Mutations in a minibinder against a putative Se/S carrier protein

Target sequence: MSTYIFTFESIHHVLKAEKILLSHSISFEIIPTPQDLSTNCGMVIRFSEVDTGQIKKILKEAGLNFEVFKRQQ

Starting binder, 91 residues: GILFVKNNVKKKYFLVIWELDDGRKVKGKINYPLKEKYQKMIVKAMKELIPPKMSDEEVKENLEKIKRLIKRVLGNSEFKGKKINMEIELQ

Computed backbone of the complex, before any changes:
């Protein structure tokens, strides 16, 4: 089972991403930042078992910067 | 900054008191003890959304954003289906 973690520059950018994802009816979870990721933001967005290509495109078109980390479970 | 943090497993609460530069305080209490990862998440969210200088109106707006985010995170966790009450307010 693969999951993808998107990290953002700040909680303000997480809030913007949340709004965009909801407007596109995309399922996601917001979780505390895993301790093995070095980021100033305390929250990240997690997606499970999806092709993240569309998600990256949508968020980039909205002007958001993010990093993506893949987790294998 | 953070004045006080208490996570009480016996009495079933998590409490944080945040002080703004002008001496105003924000008190947040959740009716359930939290694992450390959630405690850190809340503290970081307060730091980012409740910076030292804000009007009362801005603080209230950002407290509602913090409440919504916390509820979303806890609803996707081991707290799913539990009745979680949060009181987060400017003192």
């Amino acid at each position: 089972m693969s999951t993808y973690i998107f990290t953002f520059e700040s909680i303000h950018h997480v809030l913007k991403a949340e709004k965009i994802l909801l407007s596109h009816s995309i399922s996601f979870e917001i979780i505390p930042t895993p301790q093995d990721l070095s980021t100033n933001c305390g929250m990240v967005i997690r997606f499970s078992e999806v092709d993240t290509g569309q998600i990256k495109k949508i968020l980039k078109e909205a002007g958001l910067n993010f990093e993506v980390f893949k987790r294998q479970q | 900054g953070i004045l006080f943090v208490k996570n009480n497993v016996k009495k079933k609460y998590f409490l944080v008191i945040w002080e703004l530069d002008d001496g105003r305080k924000v008190k947040g209490k959740i009716n359930y003890p939290l694992k450390e990862k959630y405690q850190k998440m809340i503290v970081k969210a307060m730091k980012e959304l409740i910076p030292p200088k804000m009007s009362d109106e801005e603080v209230k707006e950002n407290l509602e954003k913090i409440k919504r985010l916390i509820k979303r995170v806890l609803g996707n966790s081991e707290f799913k289906g539990k009745k979680i009450n949060m009181e987060i307010e400017l003192q």

The target is a putative Se/S carrier protein-like domain-containing protein from Bacteroidota, or possibly one domain of it. The site combines a helical face (Ile11, His12, Leu15, Glu18, Lys19, Leu22), strand residues (Glu29 to Pro32, and Met43) and loop residues (Phe28, and Asn40 to Gly42). The binder's first helix runs from target Pro32 past Gly42 to Ile11, while its second crosses Leu15, Glu18 and Ile30.

All structures and outcomes here are computed predictions, and none comes from an assay. Mutations always refer to the binder, and each variant is compared with the template, the best design up to that point.

Y38F/E48Q/R68M alters both helices. In the first, Tyr38 rests on target Pro32, and Glu48 lies against target Ile11 and hydrogen-bonds to its backbone. In the second, Arg68 forms a salt bridge with target Glu18. The variant is a poorer predicted binder. Phe38 keeps its contact and Gln48 adds a hydrogen bond to the backbone of target Asn40, but Met68 has no steady partner. The lost salt bridge may contribute, though its effect is not isolated.

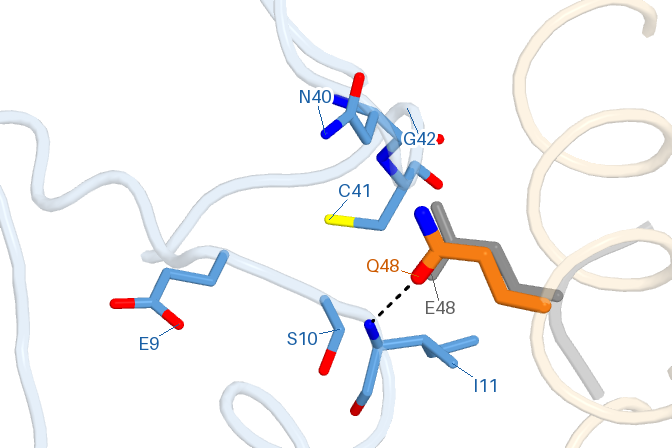
E48Q near target Ser10, Ile11, Asn40 and Cys41, with the old side chain in gray, the new one in orange and target residues in blue. Dashes in these pictures mark polar contacts in a single prediction; the description keeps to bonds found in a majority of the models.

L34D/M41E replaces Leu34, a loop residue with no stable target contact, and Met41, which lies on target Pro32 and Met43 from the first helix. The predicted loss is large, and the binder can no longer be placed with confidence. A carboxylate at 41 would plausibly shed water against a nonpolar patch without finding a compensating charge.

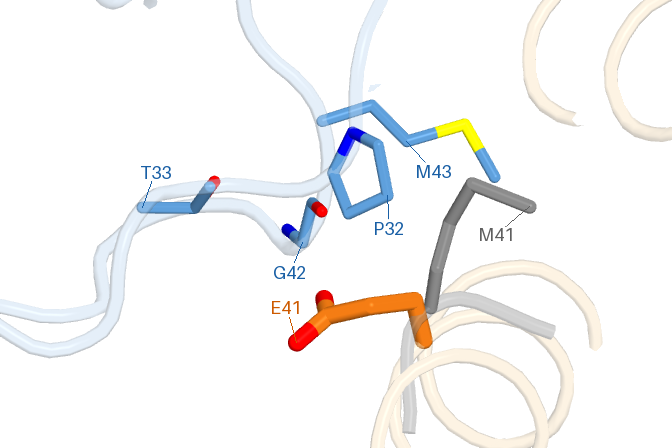
M41E beside target Pro32, Gly42 and Met43.

K37P/E48R changes two first-helix residues, Lys37 on target Pro32 and Glu48 on target Ile11. This is expected to be a much weaker binder, with no reliable bound arrangement. Proline may distort the helix, and arginine brings extra length and the opposite charge to 48. Either could be responsible.

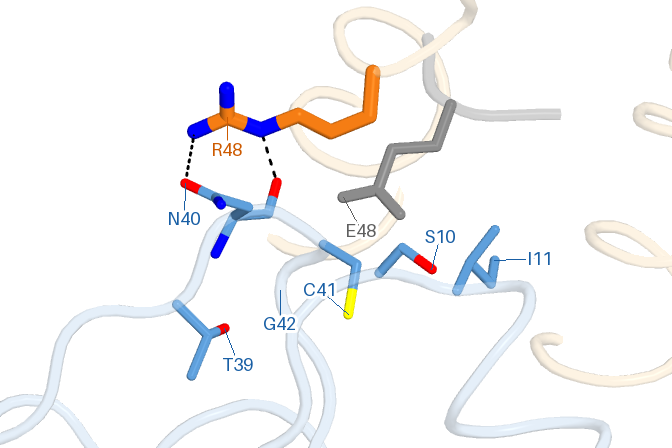
E48R near target Ile11 and the loop from Thr39 to Gly42.

K65F/N76F puts aromatic rings in place of Lys65, which leans on target Leu15 from the second helix, and Asn76, a loop residue against target Glu29. The variant is far inferior by the score, and its position on the target is uncertain. Rigid rings may fit poorly where flexible or polar side chains border the interface.

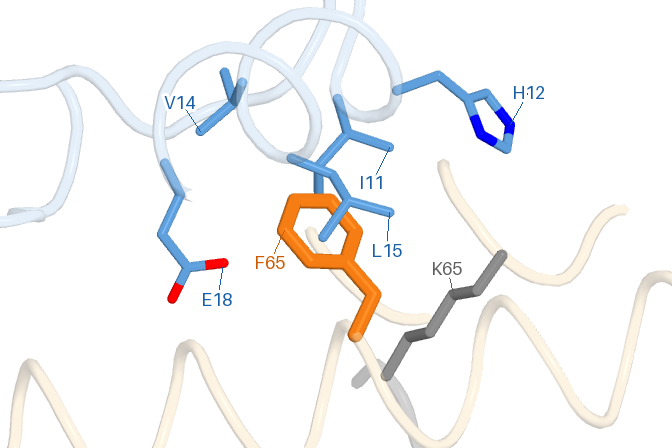
K65F near target Ile11, His12, Leu15 and Glu18.

K37E/M41A reverses the charge of Lys37, on target Pro32, and shortens Met41, on target Pro32 and Met43. It is a much better predicted binder and becomes the template. Both new residues keep those partners. Binder Lys44 now hydrogen-bonds to the backbone of target Asn40, and binder Ala45 and Leu69 reach target Ile11 and Ile30, respectively, although binder Val73 leaves target Pro32. Alanine probably lets the helix settle closer, but Glu37 may share the credit.

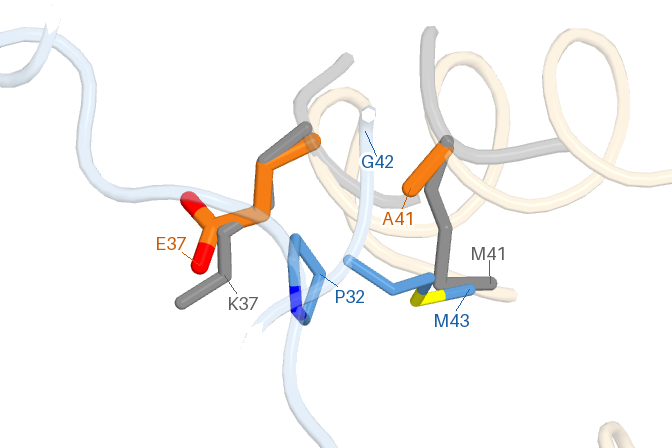
M41A and K37E with target Pro32, Gly42 and Met43.

L15E/G28I changes the binder's own Leu15 and Gly28, in its second and third strands, neither of which steadily touches the target. The result is a predicted gain, and both mutations are carried forward. The new residues also stay off the target, so contacts do not explain it. Isoleucine generally suits a strand better than glycine and may steady the fold.

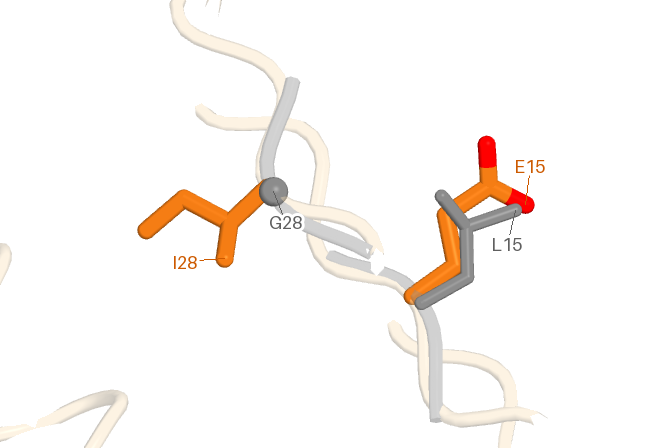
L15E and G28I, with no target residue close enough to show.

F4Y/V9K/N85D involves Phe4 in the binder's first strand and Val9 and Asn85 in its loops, all without lasting target contacts. The variant is superior by the score and takes over as the template. None of the new side chains engages the target either. A more polar binder surface could help, but the cause is unresolved.

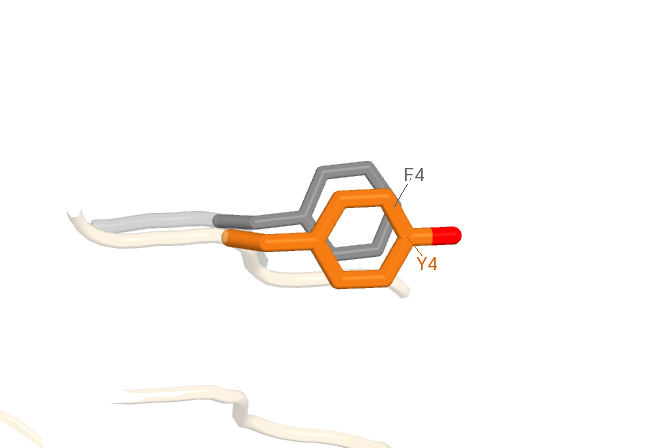
F4Y, with no target residue within drawing range.

A41Y/K65Y places tyrosines where Ala41 meets target Pro32 and Met43 and where Lys65 meets target Leu15. Predicted binding falls sharply, and no dependable complex emerges. A ring at 41 probably overfills the space that alanine occupies, though this is also another unfavorable variant with an aromatic residue at 65.

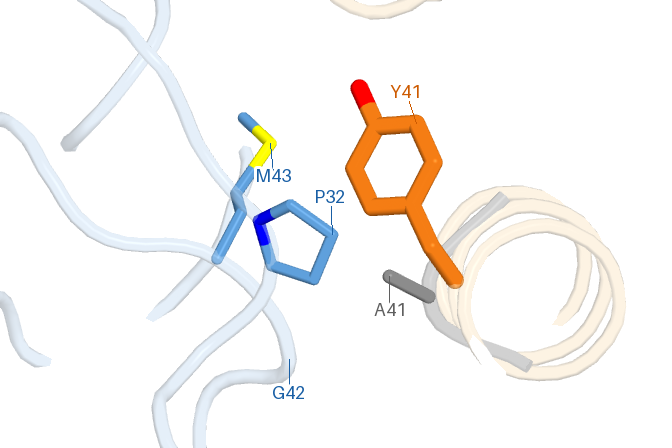
A41Y next to target Pro32, Gly42 and Met43.

L69F/R72Q/S77N alters the second helix and the following loop. Leu69 sits among target Ile11, Leu15 and Ile30. Arg72 pairs with target Glu18 and lies across Leu22, Phe28 and Ile30, while Ser77 hydrogen-bonds to target Glu29. This is a far poorer predicted binder, with no trustworthy placement. Phenylalanine may crowd the nonpolar cluster, and glutamine lacks arginine's charge and reach.

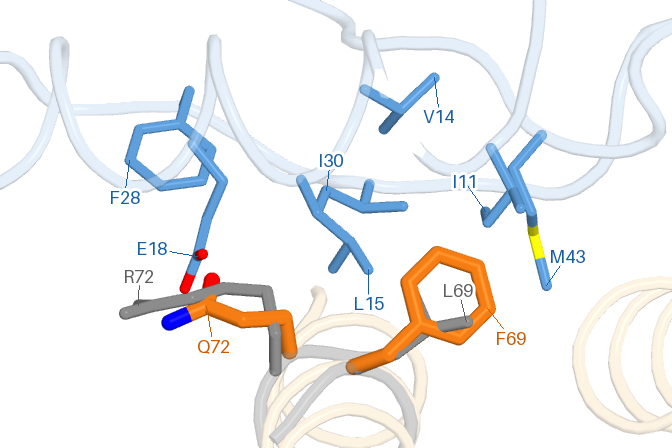
R72Q and L69F among target Ile11, Leu15, Glu18, Phe28 and Ile30.

A41K/N76R introduces positive charges at Ala41, facing target Pro32 and Met43, and at Asn76, which touches target Glu29 and hydrogen-bonds to the backbone of Ile30. A large predicted loss follows, leaving the binding mode unresolved. Lysine is likely too long and too polar for position 41, and arginine may not reproduce asparagine's short backbone contact.

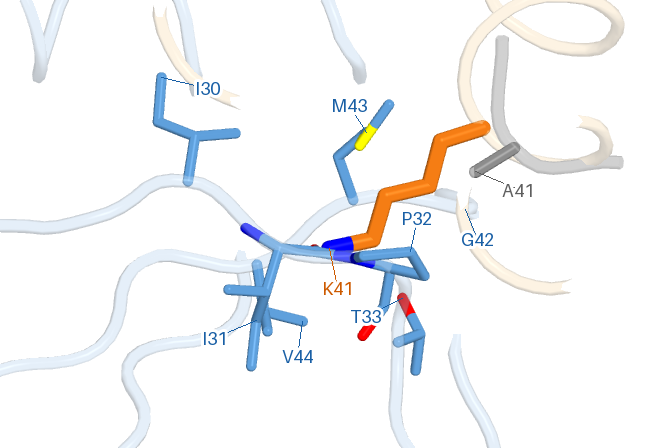
A41K, laid onto the template's pose, near target Pro32, Gly42 and Met43.

K44N/R68E/N76K changes three polar residues. Lys44 bonds to the backbone of target Asn40 and lies along Cys41 and Gly42. Arg68 now bonds to the backbone of target Leu15 and pairs with Glu18, close to the like-charged Lys19. Asn76 holds target Glu29 and Ile30. The variant is expected to bind much more weakly. Asn44 and Lys76 only graze the target, Glu68 has no steady contact, and binder Arg72 leaves target Leu22, Phe28 and Ile30. Losing hydrogen bonds in several places probably adds up, and target Glu18 may repel Glu68.

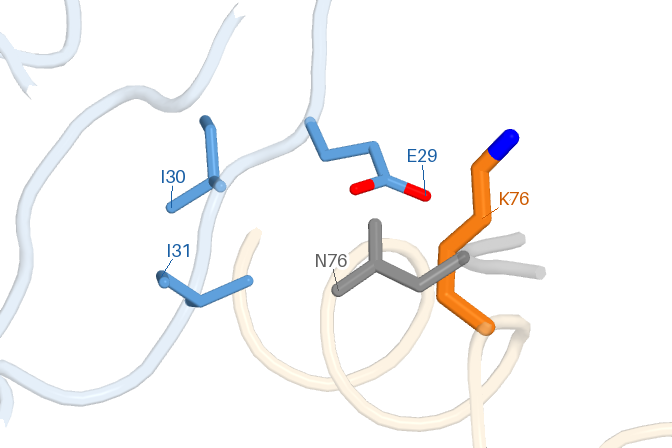
N76K beside target Glu29, Ile30 and Ile31.

I42L/R68V swaps Ile42, a first-helix residue that just brushes target Met43, and Arg68, with its bonds to target Leu15 and Glu18. Predicted binding is essentially unchanged, and the template stays. Leu42 remains marginal, and Val68 only skims target Leu15 and Glu18. Unless Leu42 compensates, the salt bridge at 68 is dispensable, perhaps because nearby target Lys19 offsets its benefit. That weakens it as an explanation for the earlier losses.

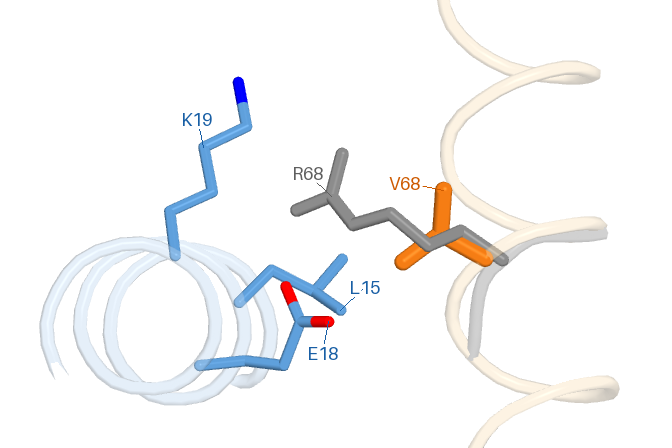
R68V with target Leu15, Glu18 and Lys19.

K44I/L69K removes a charge at Lys44, on the target's Asn40 to Gly42 loop, and adds one at Leu69, among target Ile11, Leu15 and Ile30. By the score it is greatly inferior, and it finds no convincing bound position. Isoleucine's side chain cannot donate the hydrogen bond, and Lys69 would likely bury a charge among hydrocarbons.

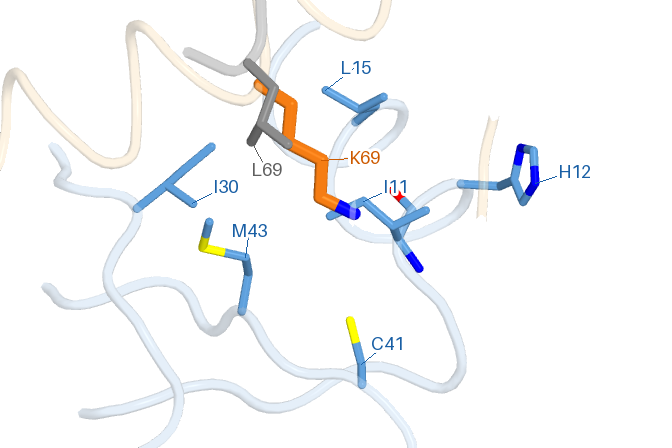
L69K, laid onto the template's pose, near target Ile11, Leu15, Ile30 and Met43.

A41Y/R68Y sets tyrosines at Ala41, against target Pro32 and Met43, and at Arg68, beside target Leu15, Glu18 and Lys19. It is a much poorer predicted binder whose orientation is unclear. Tyr41 is common to this and the other double-tyrosine variant, making crowding there the simpler explanation.

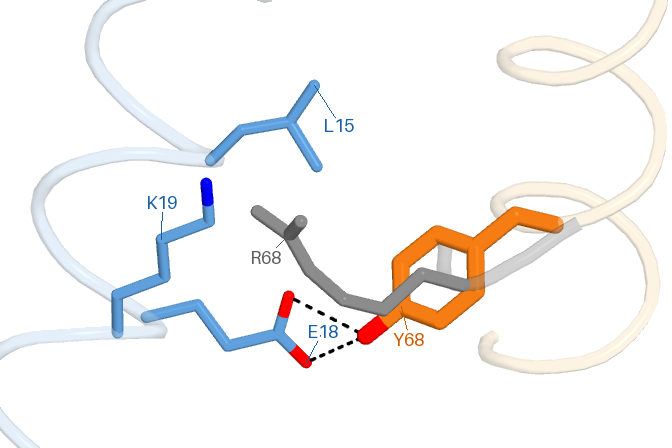
R68Y near target Leu15, Glu18 and Lys19.

Y38T/V73M shrinks Tyr38, on target Pro32, and lengthens Val73, which meets target Ile30 and Met43 from the second helix. The outcome is a predicted loss. Met73 additionally reaches target Ile31 and Pro32, but Thr38 hardly touches Pro32, and binder Ser77 loses its hydrogen bonds to target Glu29. The wider reach apparently does not repay the missing ring and loop contacts.

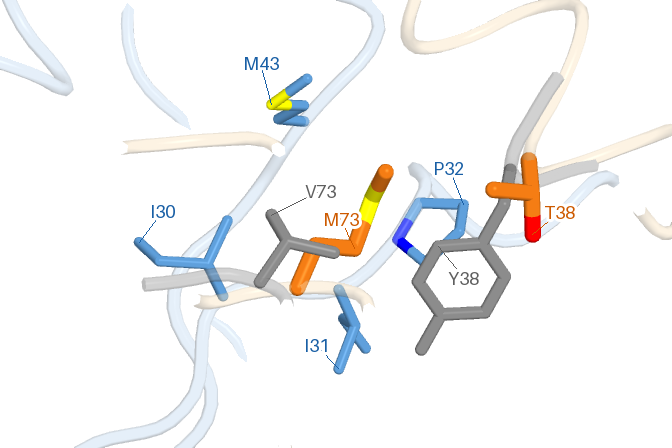
V73M and Y38T with target Ile30, Ile31, Pro32 and Met43.

L49S/R72G trims Leu49, which covers target Ile11, His12 and Leu15 from the first helix, and Arg72, which spans target Glu18, Leu22, Phe28 and Ile30. A far weaker binder is expected. Ser49 keeps only a faint contact with target Ile11, and Gly72 scarcely reaches target Glu18 and Ile30. Nonpolar packing and a salt bridge disappear together, and glycine may also loosen the helix.

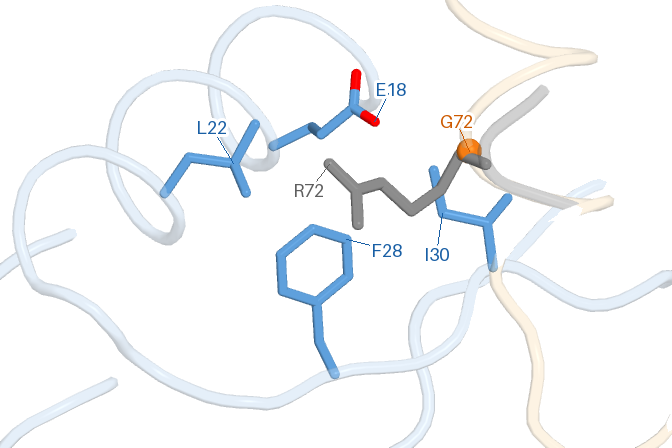
R72G beside target Glu18, Leu22, Phe28 and Ile30.

E37Q/A41N/R68I changes Glu37 on target Pro32, Ala41 on target Pro32 and Met43, and Arg68 at target Leu15 and Glu18. The variant is inferior by the score. Gln37 keeps its contact, Asn41 trades target Met43 for a hydrogen bond to the backbone of Gly42, and Ile68 makes only glancing contact. Since the variant with the similar Val68 holds level, the larger, polar residue at 41 or the lost charge at 37 is the likelier cause.

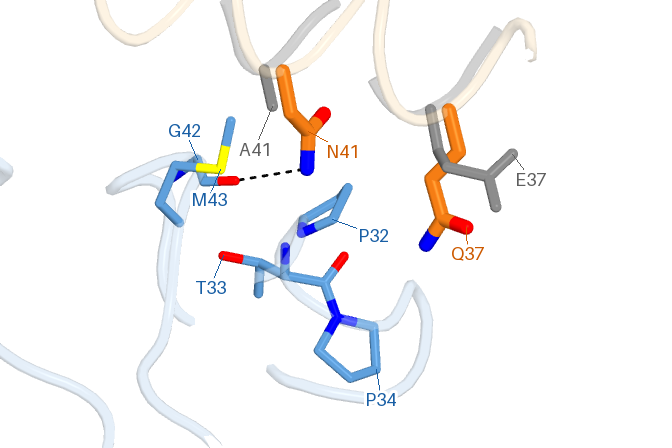
A41N and E37Q near target Pro32, Gly42 and Met43.

A41K/R68Q replaces Ala41, on target Pro32 and Met43, and Arg68, bonded to target Leu15 and Glu18. The predicted loss is again large, with no well-defined complex. Both Lys41 variants behave this way despite different accompanying mutations, which points toward position 41.

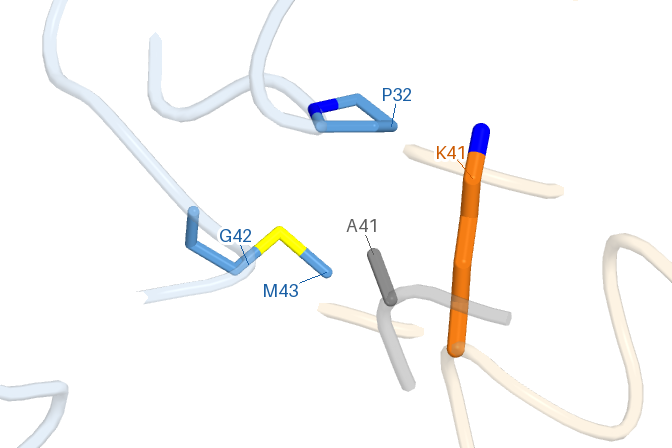
A41K with target Pro32, Gly42 and Met43.

The best design overall carries F4Y/V9K/L15E/G28I/K37E/M41A/N85D. It is a far better predicted binder than the starting design, and its interface is modelled with confidence.

Final sequence: GILYVKNNKKKKYFEVIWELDDGRKVKIKINYPLKEEYQKAIVKAMKELIPPKMSDEEVKENLEKIKRLIKRVLGNSEFKGKKIDMEIELQ

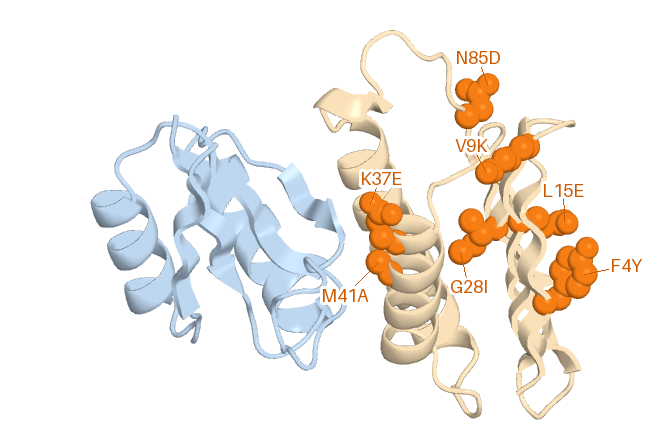
The whole final complex, with the target in pale blue, the binder in pale orange and side chains that differ from the start as orange spheres.

The predictions favor a small, nonpolar side chain at binder position 41, against target Pro32 and Met43. Alanine there, together with Glu37, accompanies the largest predicted gain, while every variant introducing glutamate, lysine, tyrosine or asparagine at 41 fares worse. They also favor leucines at binder 49 and 69 over the target's Ile11 and Leu15 patch, with binder Val73 on target Ile30 and Met43 and binder Tyr38 on target Pro32.

Around that core, the favored design has Arg72, whose charge meets target Glu18 while its long side chain covers nonpolar residues. Its Lys44, Asn76 and Ser77 supply hydrogen bonds to target Asn40, Ile30 and Glu29, respectively. Binder position 68 appears more permissive, accepting valine alongside Leu42, and positions away from the interface also offer predicted gains.

Because mutations always come in groups, each preference is an inference. Taken together, the predictions argue against bulk or charge at binder position 41, lysine or phenylalanine at 69, aromatic rings at 65 and 76, proline at 37, and shortening the side chains at 38, 44, 49 and 72.